Student: Here is the target, a stress-response A/B barrel domain-containing protein from Peptostreptococcus: MKHIVLFKFEDRDCLDKVDRLLEETYEKLENTHKVIEGYKFSINCLEDKENNMDIILFVDLASSEALPAYINHPDHQEVLAKLKSLGLKDKSVIDIH

And here is the starting minibinder, 92 residues long: GSVRIRIPLKNIGSFLAAMVPFLANFGQPPEELMEVLEEGEEIDDPAELREFGREKMAELAPGLSPDIIDDLLDLLASADEVTFTFDFDADS

Folding the sequences together gives this model.
Amino acid sequence: MKHIVLFKFEDRDCLDKVDRLLEETYEKLENTHKVIEGYKFSINCLEDKENNMDIILFVDLASSEALPAYINHPDHQEVLAKLKSLGLKDKSVIDIH
Amino acid sequence: GSVRIRIPLKNIGSFLAAMVPFLANFGQPPEELMEVLEEGEEIDDPAELREFGREKMAELAPGLSPDIIDDLLDLLASADEVTFTFDFDADS
Repeated sequence: MKHIVLFKFEDRDCLDKVDRLLEETYEKLENTHKVIEGYKFSINCLEDKENNMDIILFVDLASSEALPAYINHPDHQEVLAKLKSLGLKDKSVIDIH
Repeated sequence: GSVRIRIPLKNIGSFLAAMVPFLANFGQPPEELMEVLEEGEEIDDPAELREFGREKMAELAPGLSPDIIDDLLDLLASADEVTFTFDFDADS
């Protein structure tokens, strides 16, 4: 299962901090906590249009049954709170089975 | 609140129907997304439709690298279902 997350921020000035935050968090989720099988993300550096998402995050899960352990993990909940404090405006999720 | 859209990927028309909500995340106006749908509906060949999808993602989501676009196309071509969840004002 592929769990894809798209993030839009109120201001793009935070994206360097978001980059480090995602890297630190998802490295641990994969290798320390082992609640995901892999991750990658990319920053969209083009066009500041309304609803143009700034980041695409790919999360590899063994199956849909693995989703709750990831979603409810304290480190995942904490990173979402930190993203909101950095100005997270919109989030979209794409689940591919 | 959130909005959830579930699209079964049973045929080539379902691939196109999934690509439009995906592209909505990249600041495209509704009329542009409708043109993509109308042009794609005229394509009967799956390989041609996939290349159409690649060209439209590169044009309408230019911040995505070619490798990311190829990964998305491959996922949509092999998947049984895609679910879109739009989370607006999740704290309200």

Where do they meet?

Tutor: The binder's second strand pairs with the target's last strand, from Lys91 to His97. Binder helices cover target Leu6, Met53, Phe58, Ile94 and Ile96, and binder Asp71 forms a salt bridge with target Lys40. Every structure here, and every gain, loss or tie, is a computed estimate rather than a measurement. Each round mutates the best binder so far, called the reference.

Student: What do N25A, L64W and T83I do? Asn25 touches target Leu6, Met53 and Ser92, Leu64 grazes target Ile56, and Thr83 pairs with target Asp95.

Tutor: The calculation strongly favors them, giving a new reference. Trp64 spreads over target Leu6, Asn44 and Met53 through Ile56. Ala25 meets target Ile94 and hydrogen-bonds to target Ser92 through backbone, while Ile83 keeps the pairing. The broad indole plausibly covers surface that leucine cannot, though no mutation is tested alone.

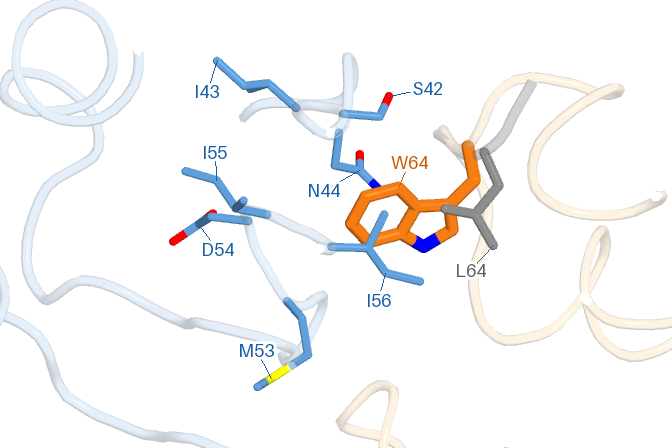
L64W, with the old side chain gray, the new one orange, and target residues including Asn44, Met53 and Ile56 blue. Dashes in these pictures mark polar contacts in a single prediction; only those that persist from model to model count as bonds in the text.

Student: What about A25V and L60M? Ala25 sits against target Ser92 and Ile94, and Leu60 brushes target Lys49 and Asn52.

Tutor: They are strongly disfavored and dropped. Val25 touches target Leu6 and Ser92 but loses the hydrogen bond, and Met60 stays marginal. Binder Phe26 leaves target Ile56, so the branched valine may crowd its neighbors.

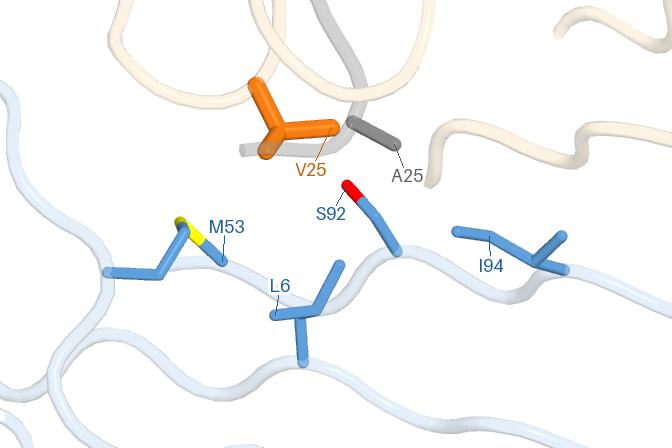
A25V beside target Leu6, Met53, Ser92 and Ile94.

Student: And F22M with L72D? Phe22 rests on target Ile94, and Leu72 on target Ile56 and Phe58.

Tutor: The calculation strongly disfavors the pair, so the reference stands. No reliable bound arrangement emerges, leaving no contacts to read. Burying a carboxylate against hydrophobic residues is probably costly, and losing the aromatic ring may add to that.

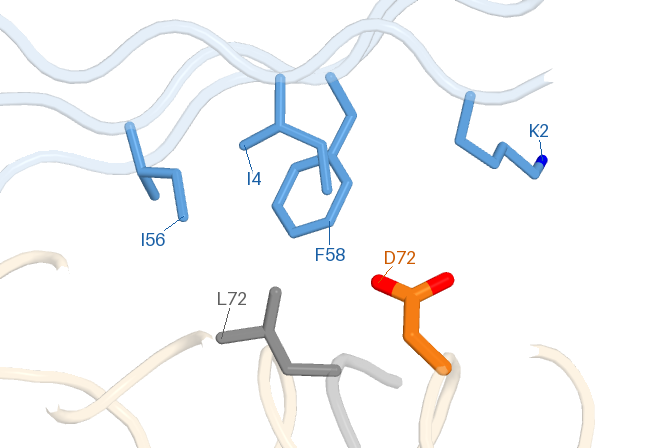
L72D, laid onto the earlier pose, near target Lys2, Ile4, Ile56 and Phe58.

Student: Neither Ser65 nor Phe88 of the binder holds a steady contact. How do S65P and F88L fare?

Tutor: They are plainly favored and become part of the reference. Binder Leu88 lies against target Leu88 and Asp90, with a backbone hydrogen bond to target Lys91, while Pro65 skims target Ser42. The binder's tail gains hydrogen bonds, though its Asp87 loses a salt bridge to target Lys91. Leucine may seat the tail better, or proline may stiffen its own loop.

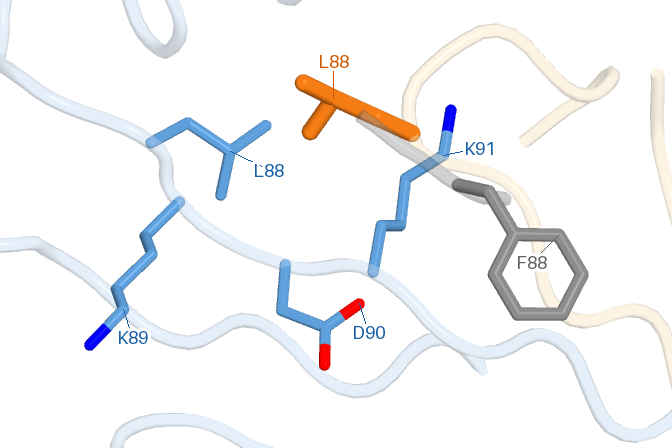
F88L, with the old binder laid onto the new pose, beside target Leu88 through Lys91.

Student: What happens with L75Y and A79E? Leu75 contacts target Lys2 and Ile96, and Ala79 hardly reaches target Ile96 and His97.

Tutor: This round is disfavored and discarded. Tyr75 adds target Phe58, and Glu79 settles against target Ile96 and His97, but binder Leu88 and Ala90 lose contacts. Extra bulk at one end of the paired strands may unsettle the other.

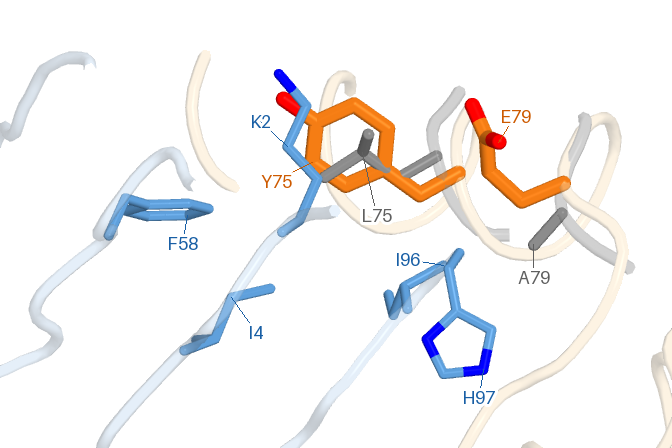
L75Y and A79E among target Lys2, Ile4, Phe58, Ile96 and His97.

Student: Consider A25I and L88Q. Ala25 adjoins target Ser92 and Ile94, and binder Leu88 meets target Leu88, Asp90 and Lys91.

Tutor: The calculation disfavors them, and neither is kept. Ile25 touches target Leu6 and Ser92 through Ile94 but, like valine, lacks the hydrogen bond. Gln88 only grazes target Lys89 and Lys91. Crowding at 25 or lost hydrophobic contact at 88 could each account for it.

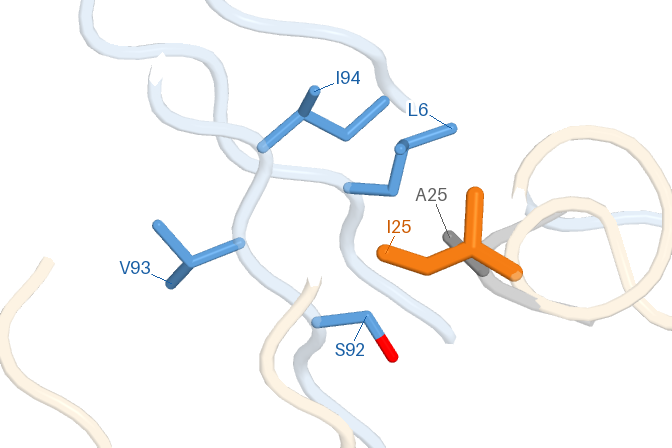
A25I beside target Leu6, Ser92, Val93 and Ile94.

Student: How about Q28V and D87G? Gln28 lightly touches target Lys49, Asn51 and Asn52, and Asp87 now only brushes target Lys91.

Tutor: Here the pair is plainly favored, and the reference takes both. Val28 has no steady contact, while Gly87 makes a backbone hydrogen bond with target Lys91. Glycine's flexibility may let the strand pairing extend, but its share cannot be separated from valine's.

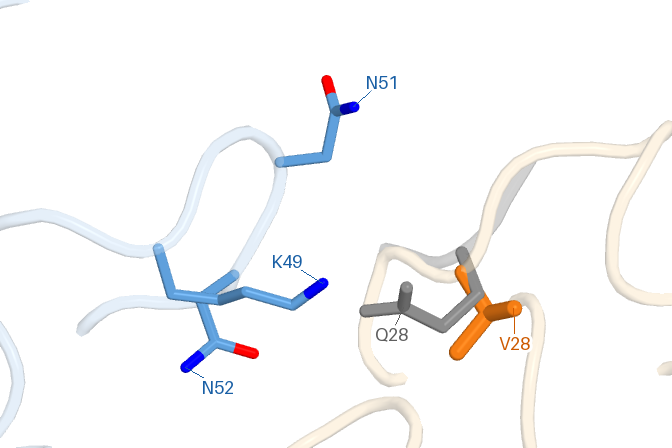
Q28V near target Lys49, Asn51 and Asn52.

Student: What of W64L and I68L? Trp64 covers target Asn44 and Met53 through Ile56, and Ile68 sits on target Ile56 and Phe58.

Tutor: Both are dropped, since the calculation strongly disfavors them. Leu64 retains only target Ile56, and Leu68 shifts to target Lys40 and Phe58. Binder Pro62 and Gly63 lose hydrogen bonds to target Asn44, Cys45 and Asn52, suggesting that the indole holds that whole loop in place.

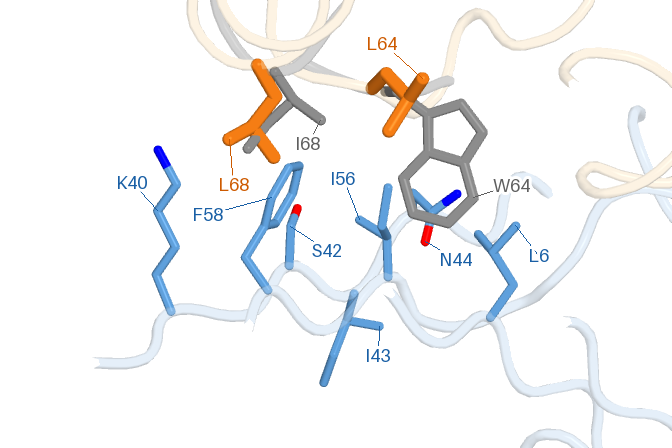
W64L and I68L near target Leu6, Lys40, Asn44, Ile56 and Phe58.

Student: And L16P, P21Y and P29R? Leu16 and Pro21 have no steady contact, while Pro29 skims target Asn51.

Tutor: The calculation is essentially indifferent, so the reference stays. Pro16 and Tyr21 remain off the interface. Arg29 hydrogen-bonds to target Asn51, but an exposed bond competes with water and may be worth little.

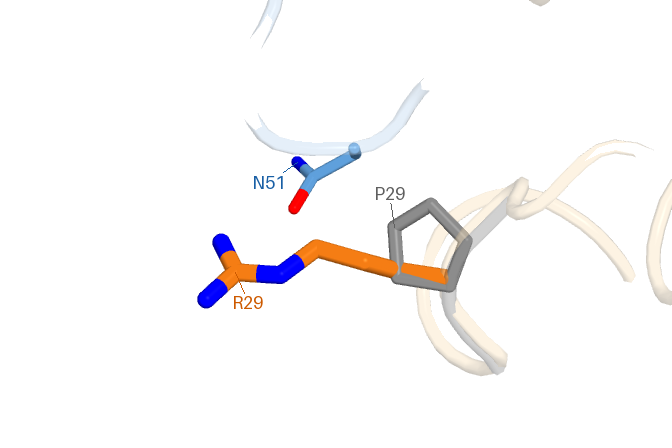
P29R beside target Asn51.

Student: What comes of F26S, E41R and T85S? Phe26 lies on target Leu6 and Ile56, Glu41 lacks a steady contact, and Thr85 pairs with target Val93.

Tutor: They are strongly disfavored and set aside. Ser26 only brushes target Leu6 and Asn51 through Met53. Arg41 stays clear of the target and Ser85 keeps the pairing, so losing the ring from a hydrophobic patch is the likeliest cause.

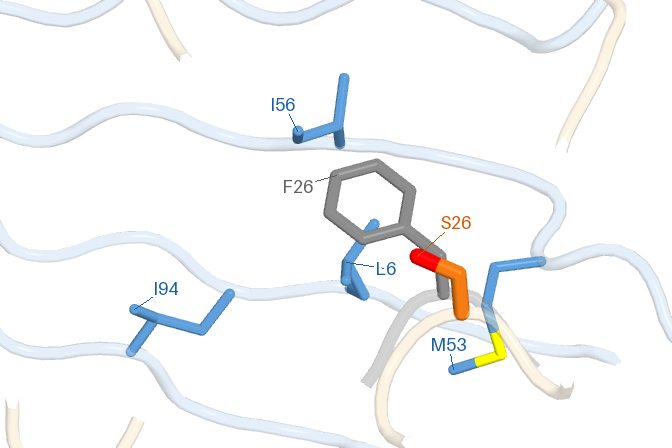
F26S near target Leu6, Met53, Ile56 and Ile94.

Student: Take F26A with W64L. Both original rings touch target Ile56, with Phe26 also on target Leu6 and Trp64 reaching target Asn44 and Met53 through Ile55.

Tutor: The calculation strongly disfavors this, leaving the reference unchanged. Ala26 makes just a backbone hydrogen bond with target Met53, and Leu64 touches only target Ile56. Binder Ala25 and Pro62 lose hydrogen bonds. Smaller side chains apparently underfill this patch even when they are nonpolar.

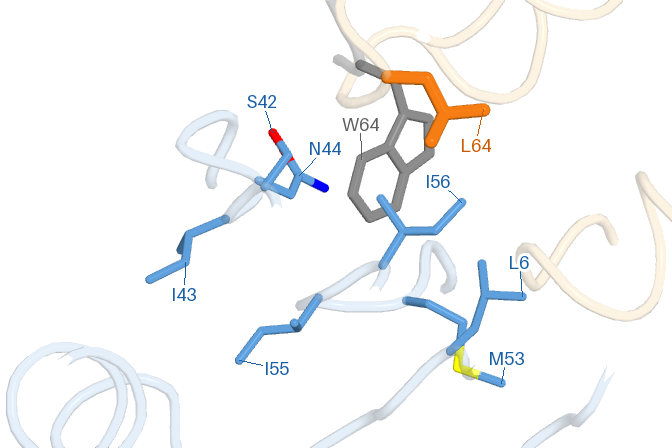
W64L near target Leu6, Asn44, Met53, Ile55 and Ile56.

Student: How do M19I, D71E and D91P compare? Met19 has no steady contact, Asp71 bridges to target Lys40, and Asp91 touches target Ile71.

Tutor: They come out about even and are not adopted. Ile19 remains uninvolved, Glu71 keeps the salt bridge, and Pro91 still touches target Ile71. Preserving the same interactions probably explains the tie.

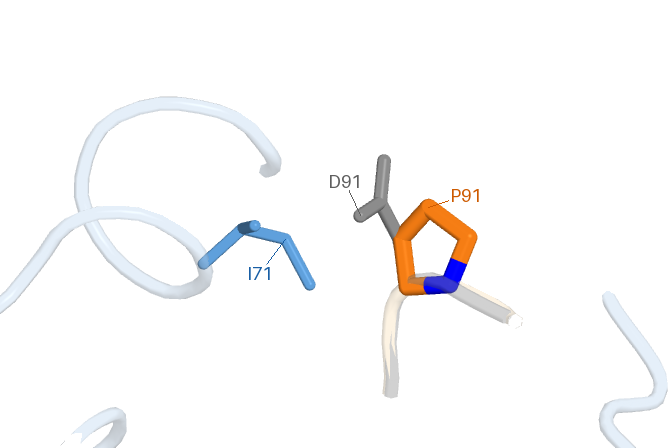
D91P beside target Ile71.

Student: What about L72Y and D80E? Leu72 rests on target Phe58, and Asp80 pairs with target His97.

Tutor: That combination is disfavored, and the reference holds. Tyr72 trades target Phe58 for Ile94 and Ile96, while Glu80 keeps the backbone bond. Tyrosine may be too large or too polar for leucine's place.

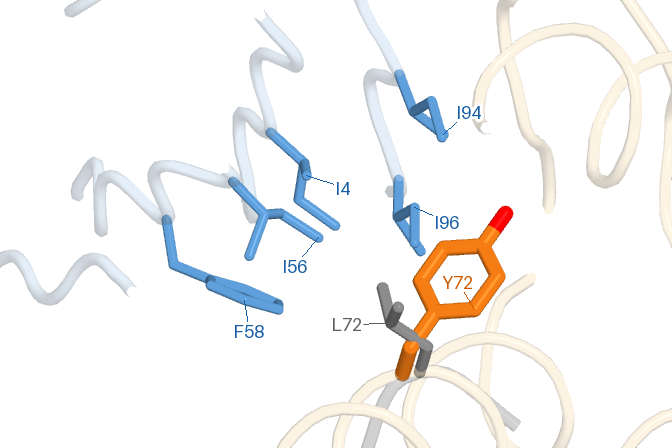
L72Y among target Ile4, Ile56, Phe58, Ile94 and Ile96.

Student: And D80K with T85S? Asp80 and Thr85 pair through backbone with target His97 and Val93, respectively.

Tutor: The calculation shows no real preference, so neither is carried forward. Both bonds persist, even with the charge reversed at 80, presumably because they need no particular side chain. This also points toward F26S and L72Y as the costly mutations in their rounds.

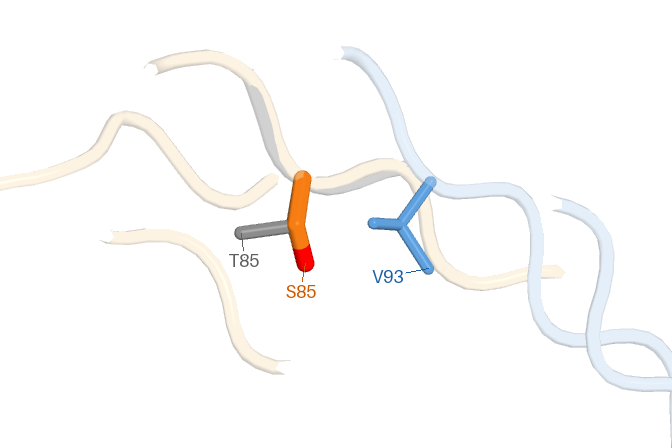
T85S beside target Val93.

Student: What do E81K and L88F give? Glu81 pairs with target His97, and binder Leu88 contacts target Leu88 through Lys91.

Tutor: They are disfavored and left out. Lys81 keeps the pairing and also lies against target His97. Phe88 retains most contacts, exchanging target Asp90 for Lys84. These contacts do not clearly explain the decline.

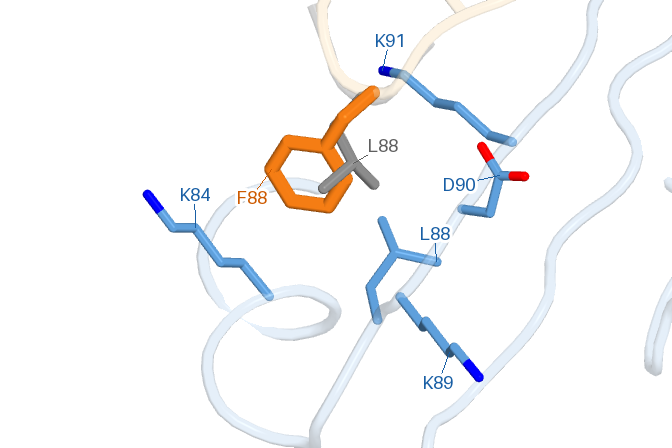
L88F beside target Lys84 and Leu88 through Lys91.

Student: What about A25Y, F84V and A90D? Ala25 meets target Ser92 and Ile94, Phe84 also touches that Ile94, and Ala90 hydrogen-bonds to target Lys91.

Tutor: The calculation strongly disfavors them, and the reference stays. Val84 and Asp90 keep those contacts, and Tyr25 adds target Leu6 and Met53. However, binder Phe26 loses target Leu6 and Ile56, so tyrosine may displace it. The smaller Val84 could contribute too.

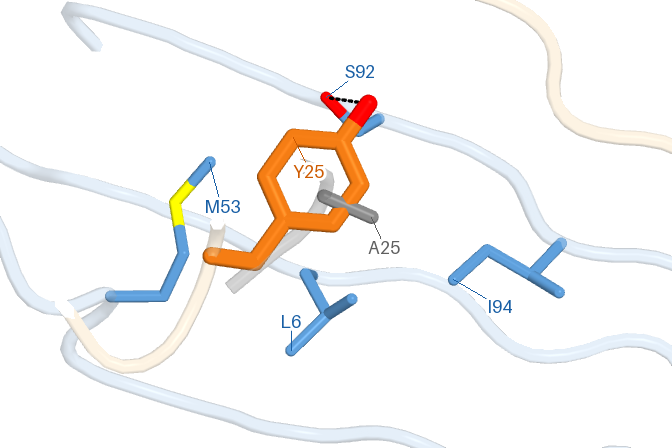
A25Y beside target Leu6, Met53, Ser92 and Ile94.

Student: Which design is best overall?

Tutor: The one carrying N25A, Q28V, L64W, S65P, T83I, D87G and F88L. It is strongly favored over the start, with a confidently predicted interface: GSVRIRIPLKNIGSFLAAMVPFLAAFGVPPEELMEVLEEGEEIDDPAELREFGREKMAELAPGWPPDIIDDLLDLLASADEVIFTFGLDADS

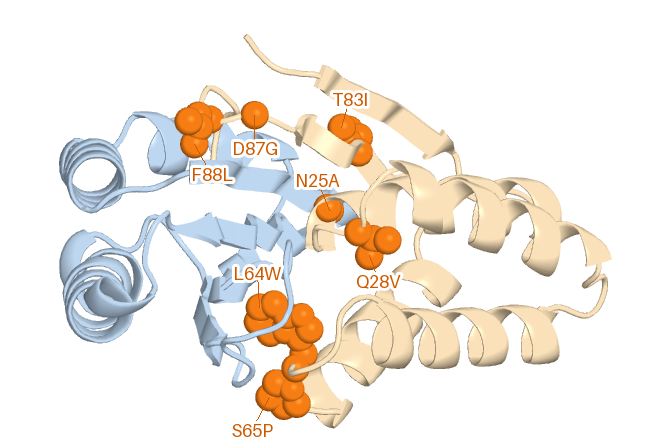
The final complex, with the target pale blue, the binder pale orange and side chains that differ from the start as orange spheres.

Student: So what does this target want from a binder?

Tutor: The predictions favor aromatic cover for the patch around target Leu6 and Ile56, supplied by binder Phe26 and Trp64, with a small alanine at 25. Binder Phe22, Ile68, Leu72, Leu75 and Phe84 provide hydrophobic partners for target Phe58, Ile94 and Ile96, and either acid at 71 serves target Lys40. The binder strand pairs with target Lys91 through His97 and tolerates the side-chain swaps at 80 and 85, while the best design follows it with Gly87 and Leu88.

Most mutations come in groups, so individual blame is inferred. Still, the predictions argue against enlarging binder position 25, shrinking 26 or 64, putting charge or bulk at 72, and swapping leucine for tyrosine at 75 or for glutamine or phenylalanine at 88.